Fitting a minibinder to the helical face of a DUF465 protein

The chemical problem on this bacterial DUF465 domain-containing protein is that greasy and charged side chains share one helical surface. A binder has to cover the former without stranding the latter away from water or a partner. All structures and binding outcomes here are predictions, with no measurements behind them.

Target sequence: MTTDSQLLKDQLLRTDHGFRQLAEQHHVLDTRLDQLSSQHILSEPEQLERITLKKRKLRLKHRMQHILRRHVDPPTA

Starting 85-residue minibinder: SKAAYAYIIGISSIKEAERIIEEAFRKGAPGVRVRVKGRRLSPDSIIVQVDGDFKSEEDGDEKLKLTQRYLDANYPQYKSLTMAL

Modelled complex:
């Protein structure tokens, strides 16, 4: 039988693994968005890319926030 | 419930992670008082909860972007991500 301490350790390792993958994806999107934002002129495909990447970044943020609420940041009153 | 978070990989000391995040706000995003509390997720990763007196949601987003730039420029050895909750 798994002890409570061992179960918590397993949960923390899963949380860390999930955060690492999401954080890396988020960083990749941020880097590309910064490149687009540094350009004075965006082509029509680049304008569409920027919108798409902003939406994907927002979804990653929500997934990370969801993990935080379940595992790291206990509910406040 | 209006906390911000910083996730840092490649660091093993909670106190050092807290110090780095306080520094990032003090030098990279001045104009906000913050309190930080670090929590370990693995031997080399730490989440730092940030409570700050942000003026608005937009102000918080801007300051988090500035702290991210600071961390990327001054602590490139750590992979980090700052975000609002």
């Amino acid at each position: 039988m798994t002890t409570d301490s061992q179960l918590l350790k397993d949960q923390l390792l899963r949380t860390d693994h999930g955060f690492r993958q999401l954080a890396e994806q988020h960083h990749v999107l941020d880097t590309r968005l910064d490149q687009l934002s540094s350009q004075h002129i965006l082509s029509e495909p680049e304008q569409l890319e920027r919108i798409t990447l902003k939406k994907r970044k927002l979804r990653l943020k929500h997934r990370m926030q969801h993990i935080l609420r379940r595992h790291v940041d206990p509910p406040t009153a | 419930s209006k906390a911000a978070y910083a996730y840092i990989i490649g660091i093993s000391s909670i106190k050092e992670a807290e110090r780095i995040i306080e520094e990032a706000f003090r030098k990279g995003a001045p104009g906000v008082r913050v309190r930080v509390k670090g929590r370990r997720l693995s031997p080399d990763s730490i989440i730092v909860q940030v409570d700050g007196d942000f003026k608005s949601e937009e102000d918080g987003d801007e300051k988090l972007k500035l702290t991210q730039r600071y961390l990327d420029a001054n602590y490139p050895q750590y992979k980090s991500l700052t975000m609002a909750l």

The binder presents a sheet. Its Tyr5, Ile47 and Met83 cover a patch formed by target Phe19, Met64 and Leu68, while its Tyr7, Ser42 and Ser45 hydrogen-bond to target Asp16. Each candidate makes binder substitutions in the running best, initially this design.

With p.Leu41Met and p.Leu85Met, computed binding goes up sharply. On strand 2, binder residue 41 trades contact with target Asp16 for Phe19, Leu68 and His71. The binder's terminal residue 85 adds target Lys61 and Met64 to Gln65. Flexible methionines plausibly reach further across the patch. The pose also shifts, bringing binder Arg39, Arg40 and Lys65 into polar contacts. Both substitutions carry forward.

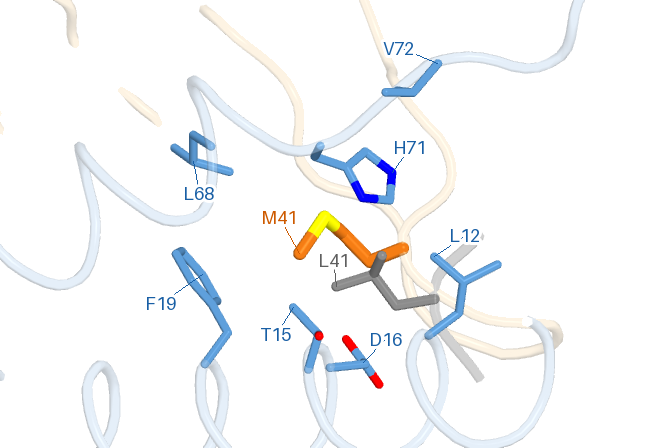
p.Leu41Met, with the old side chain gray, the new one orange, and target residues including Phe19, Leu68 and His71 blue. Dashes in these pictures mark polar contacts in a single prediction; a bond that most other predictions lack is treated as absent in the text.

Combining p.Tyr7Leu with p.Met41Leu is predicted to weaken binding greatly. No reliable pose emerges. Undoing the methionine probably costs its reach into the hydrophobic patch, although strand 1 simultaneously loses its hydroxyl for target Asp16. Neither is kept.

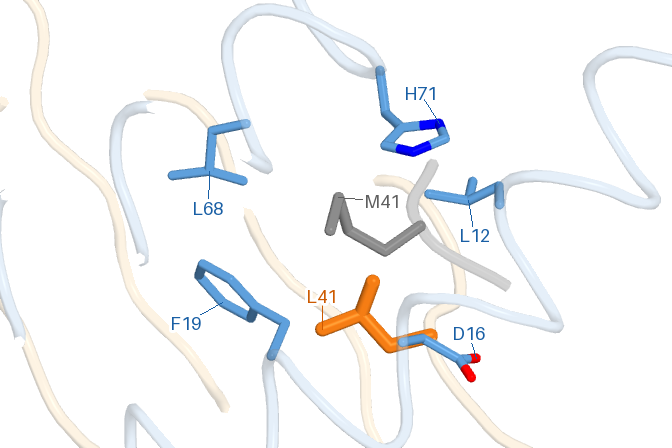
p.Met41Leu beside target Phe19, Leu68 and His71.

The candidate carrying p.Met41Asn and p.Ser42Lys is far less likely to bind, by the model, and is dropped. Its placement is uncertain, but polar asparagine seems poorly suited to target Phe19 and Leu68, and lysine may be too long for serine's space beside target Asp16.

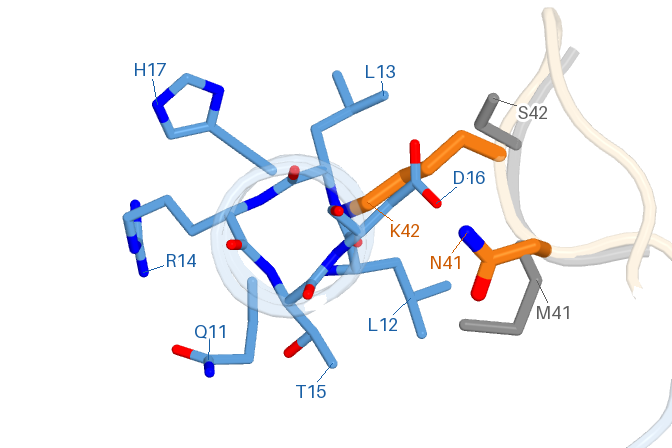
p.Met41Asn and p.Ser42Lys, overlaid on the earlier pose near target Leu12 and Asp16.

Computed binding goes down steeply with p.Tyr7Phe and p.Arg39Met, so the running best stands. Binder Arg39 offers a salt bridge to target Asp73 and a hydrogen bond to the target Leu68 backbone, which methionine cannot reproduce. Phenylalanine lacks the hydroxyl for target Asp16. Without a dependable pose or single substitutions, the blame stays unassigned.

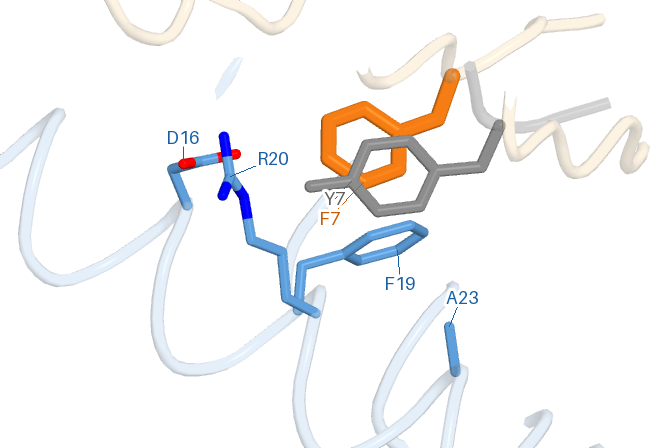
p.Tyr7Phe among target Asp16, Phe19, Arg20 and Ala23.

Together, p.Lys79Arg and p.Leu81Tyr are predicted to strengthen binding. On strand 4, arginine preserves the salt bridge to target Glu24. Tyrosine retains leucine's contacts with target Ala23, Glu24 and His27 and adds a hydrogen bond to that glutamate, which may explain the gain. Binder Tyr7 also reaches target Ala23. This becomes the running best.

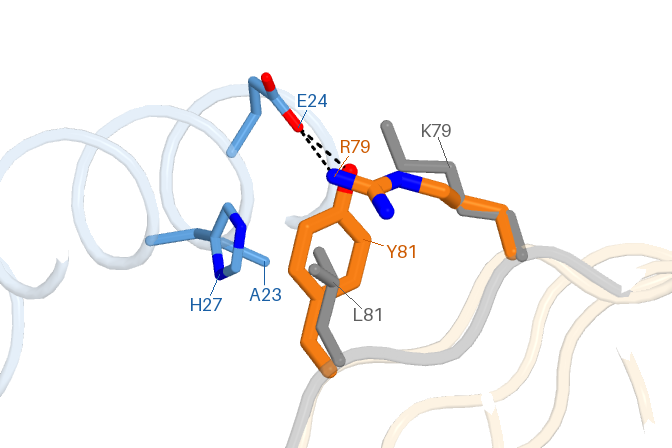
p.Leu81Tyr and p.Lys79Arg facing target Ala23, Glu24 and His27.

Introducing p.Tyr7Leu and p.Met85Leu leaves computed binding about level. Binder Leu7 gives up hydrogen bonds to target Asp16 and Arg20 but still lies against Phe19 and Arg20. Binder Leu85 keeps target Lys61 and Met64 while losing Gln65. Nonpolar coverage seems to matter more here than hydrogen bonding. Neither substitution is adopted.

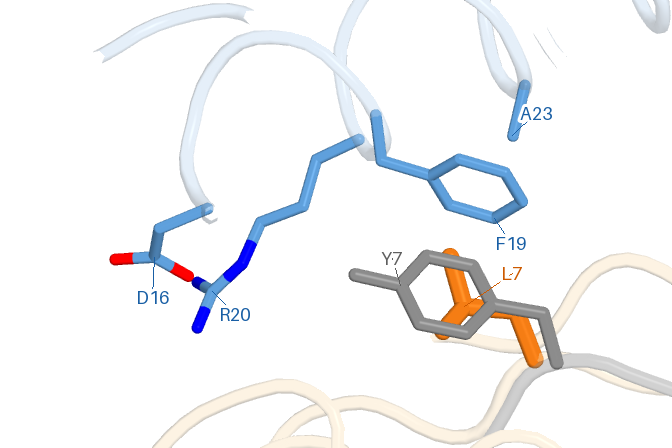
p.Tyr7Leu beside target Asp16, Phe19 and Arg20.

With p.Tyr7Val and p.Ser42Thr, the design is much less likely to bind, by the model, and is set aside. No trustworthy complex results. Both new residues branch near the backbone: valine may fall short of target Phe19, while threonine may crowd target Asp16.

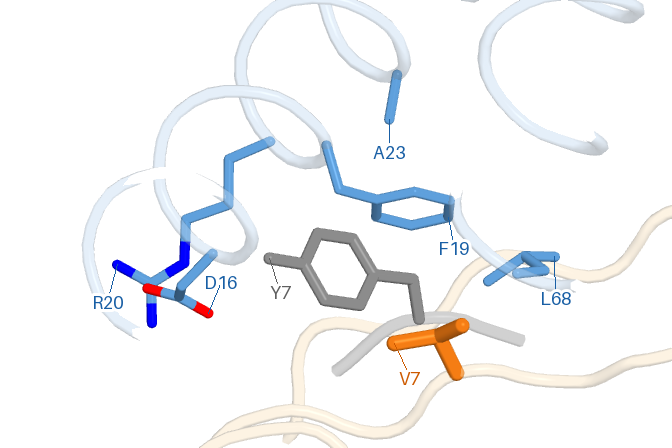
p.Tyr7Val near target Phe19, Arg20 and Ala23.

The pairing of p.Tyr7Lys and p.Ile9Asp sends computed binding far down and is discarded. Both strand 1 positions normally rest against target Arg20. Lysine could repel it, and aspartate, despite its complementary charge, removes isoleucine's nonpolar surface. There is no credible pose to confirm either idea.

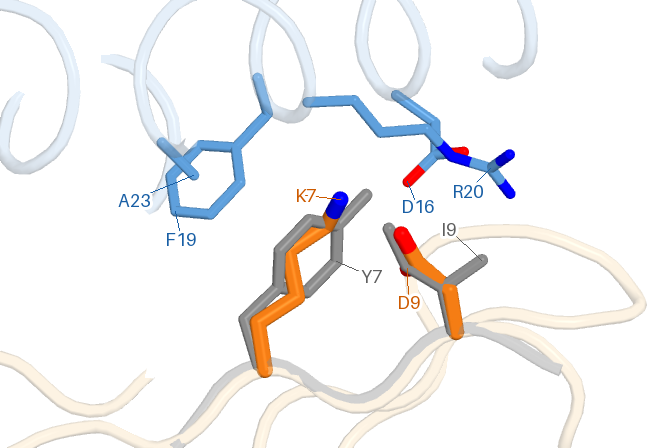
p.Tyr7Lys and p.Ile9Asp, superimposed on the earlier pose by target Phe19 and Arg20.

For p.Arg40Pro with p.Ser42Ala, predicted binding is essentially unchanged, and the running best stays. Binder residue 40 bonds to target His71 through its backbone, and proline preserves this while losing contact with target Pro74. Alanine still touches target Asp16, suggesting that serine's hydrogen bonds to target Asp16 and Arg20 are dispensable.

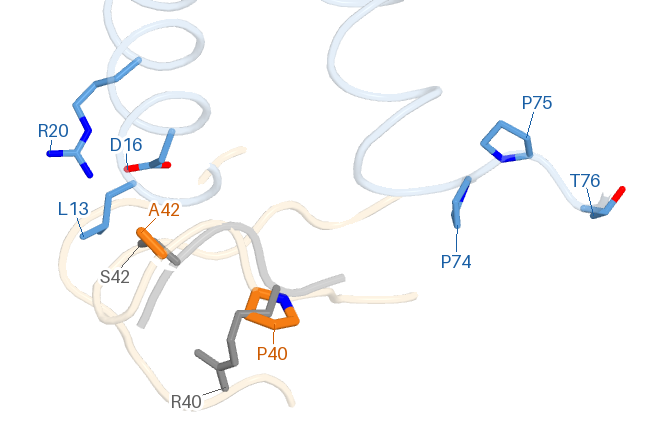
p.Ser42Ala and p.Arg40Pro with target Asp16, Arg20 and Pro74.

Making p.Arg40Phe and p.Ala84Ser has little effect on computed binding, and neither is retained. The backbone bond to target His71 again survives, and binder residue 84 only grazes target Lys61 either way. Binder Tyr7, Ser42 and Asp44 lose polar links to target Arg20 at no evident cost.

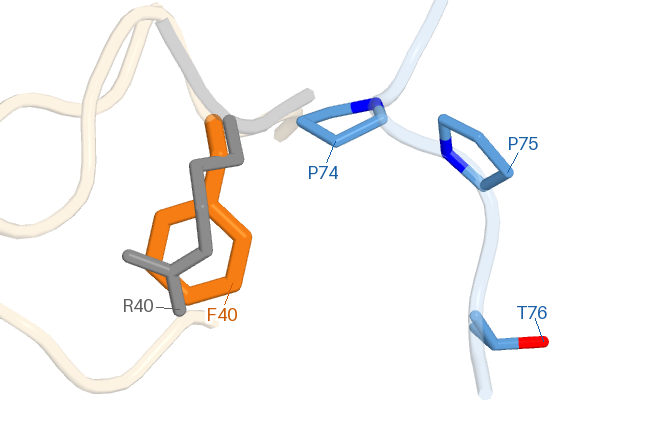
p.Arg40Phe near target Pro74, Pro75 and Thr76.

The substitutions p.Arg40Leu and p.Lys65Glu are predicted to weaken binding severely and are left behind. Binder Lys65, on helix 2, forms a salt bridge with target Asp34, so glutamate would set acid against acid. The pose is unresolved, but the tolerance at binder position 40 makes charge reversal the likelier cause.

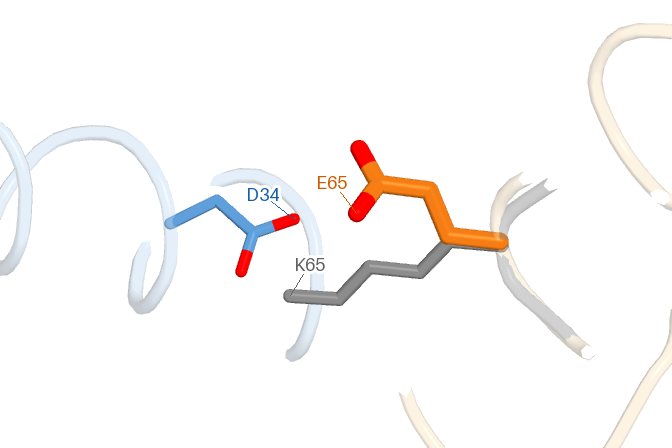
p.Lys65Glu, placed on the earlier pose opposite target Asp34.

A candidate with p.Lys2Pro and p.Ser42Gly is more likely to bind, by the model, and becomes the running best. Binder residue 2 makes no lasting target contact in either form. Glycine sheds serine's hydrogen bonds, yet binder Pro43 now meets target Leu13, and binder Tyr7 exchanges its bond to target Arg20 for one to the Asp16 backbone. Glycine may let the adjoining loop settle closer, although proline could contribute indirectly.

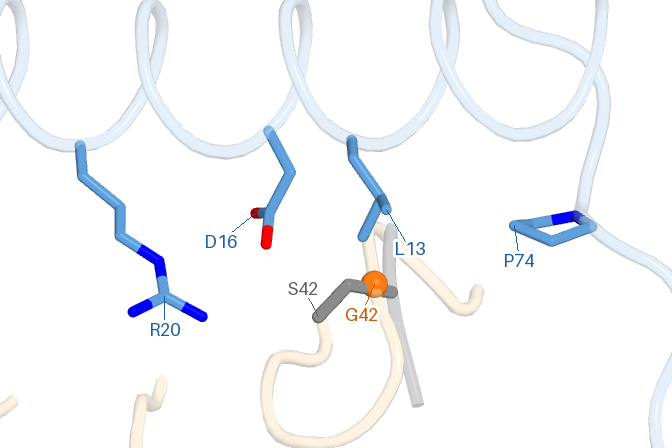
p.Ser42Gly near target Leu13, Asp16 and Arg20.

After p.Tyr7Ile and p.Tyr81Asn, computed binding goes down heavily, so both tyrosines stay. No convincing arrangement remains. The smaller replacements probably uncover much of the target helix from Phe19 to His27, and asparagine may not reach target Glu24.

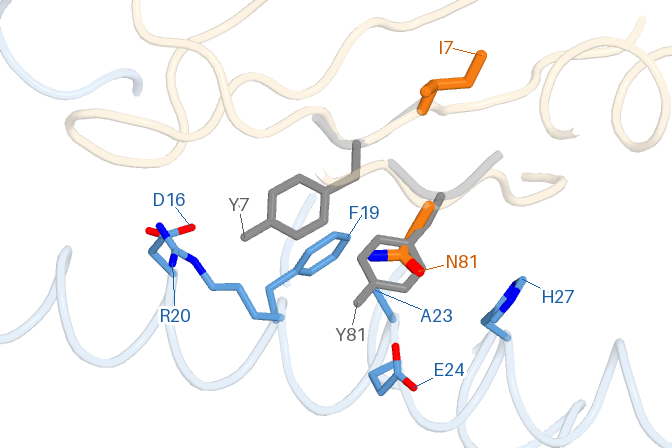
p.Tyr81Asn and p.Tyr7Ile, overlaid on the earlier pose along target Phe19, Ala23, Glu24 and His27.

Pairing p.Arg39Glu with p.Gly42Ser makes binding far less likely, by the model, and neither carries forward. Binder Arg39 donates hydrogen bonds to the target backbone at Leu68 and His71, which glutamate cannot do. Although this candidate cannot be placed reliably, serine appears in earlier running bests, so suspicion falls mainly on glutamate.

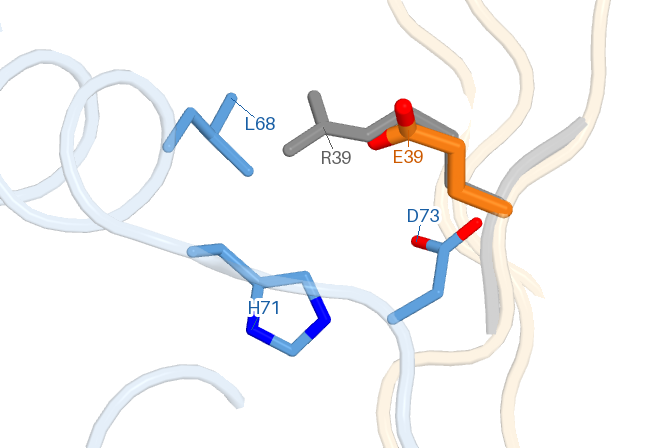
p.Arg39Glu, set on the earlier pose beside target Leu68, His71 and Asp73.

Computed binding holds roughly steady with p.Tyr7Leu and p.Met83Phe. Leucine loses the bonds to target Asp16 and contact with Ala23. On strand 4, phenylalanine keeps target Met64 and reaches target Phe19, which binder Ile47 stops touching. Packing appears to be redistributed without net benefit, and the running best remains.

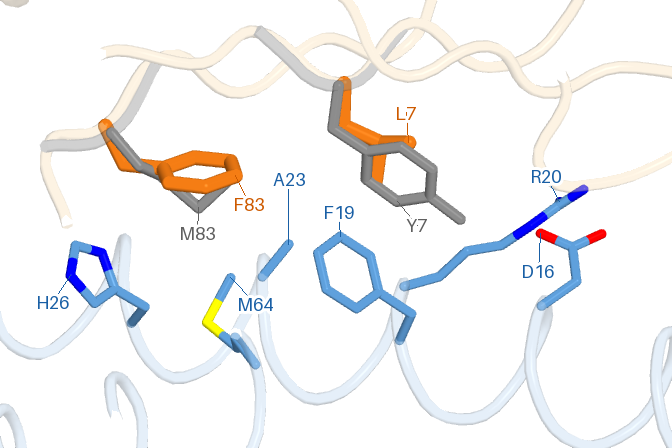
p.Tyr7Leu and p.Met83Phe around target Phe19, Arg20 and Met64.

Applying p.Ile47Ser and p.Arg79Lys is predicted to weaken binding drastically, and the pair is dropped. The geometry is uncertain, but lysine pairs with target Glu24 in an earlier design. The likelier problem is serine on strand 3, too small and polar to cover target Phe19 and Leu68.

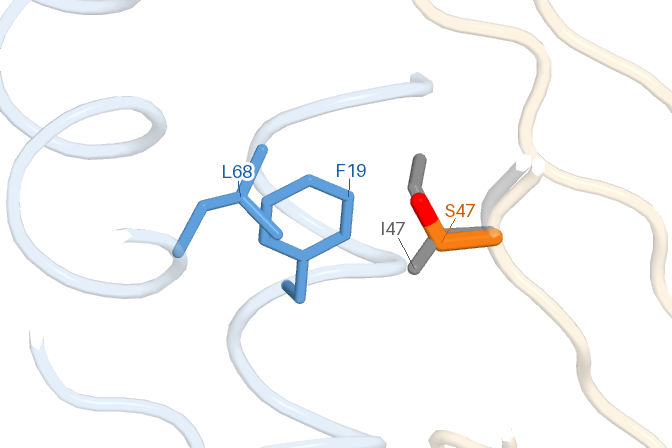
p.Ile47Ser, superimposed on the earlier pose against target Phe19 and Leu68.

With p.Ile9His and p.Ser45Ala, computed binding goes down a long way, leaving the running best in place. Histidine may fit target Arg20 less well than isoleucine, and alanine removes strand 3's hydrogen bond to target Asp16. No firm pose distinguishes these explanations.

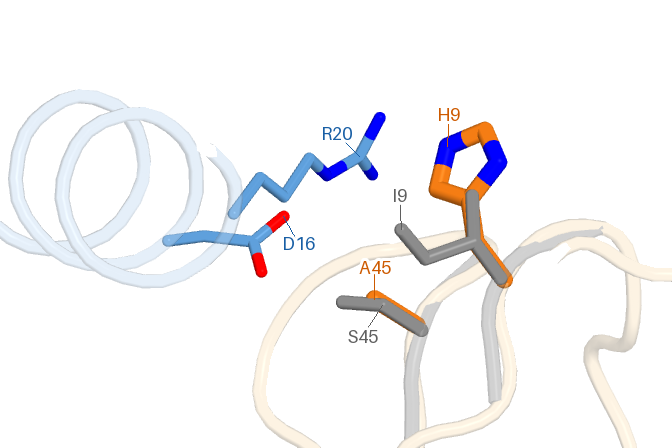
p.Ser45Ala and p.Ile9His, placed on the earlier pose near target Asp16 and Arg20.

The overall best carries p.Lys2Pro, p.Leu41Met, p.Ser42Gly, p.Lys79Arg, p.Leu81Tyr and p.Leu85Met. It is far more likely to bind than the start, by the model, and its interface is predicted with confidence.

Final sequence: SPAAYAYIIGISSIKEAERIIEEAFRKGAPGVRVRVKGRRMGPDSIIVQVDGDFKSEEDGDEKLKLTQRYLDANYPQYRSYTMAM

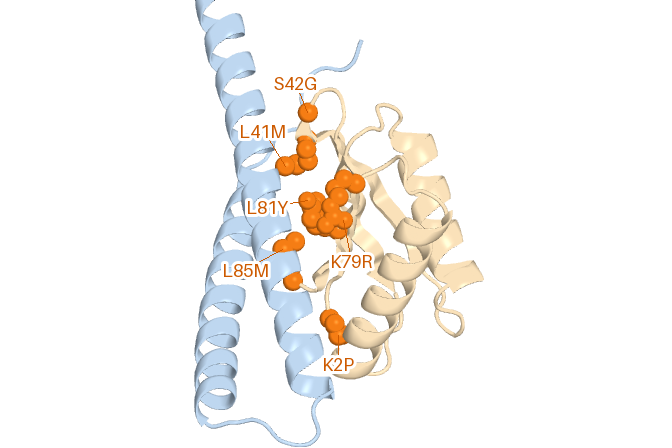
The final complex, with the target pale blue, the binder pale orange and side chains differing from the start as orange spheres.

For this target, the predictions favor nonpolar coverage of its Phe19, Met64 and Leu68, supplied by binder Tyr5, Met41, Ile47, Met83 and Met85. Binder position 7 suits tyrosine, with leucine tolerated alongside Phe83 or Leu85. Around that core, they favor binder Arg39 against the target backbone, binder Lys65 opposite target Asp34, and binder Arg79 and Tyr81 at target Glu24.

They also favor keeping binder Ile9 and Ser45 and a small residue at position 42, while position 40 accepts quite different side chains. Because substitutions come in pairs, the warnings are inferences: avoid acids at binder positions 39 and 65, small polar residues at 41 and 47, and bulk at 42.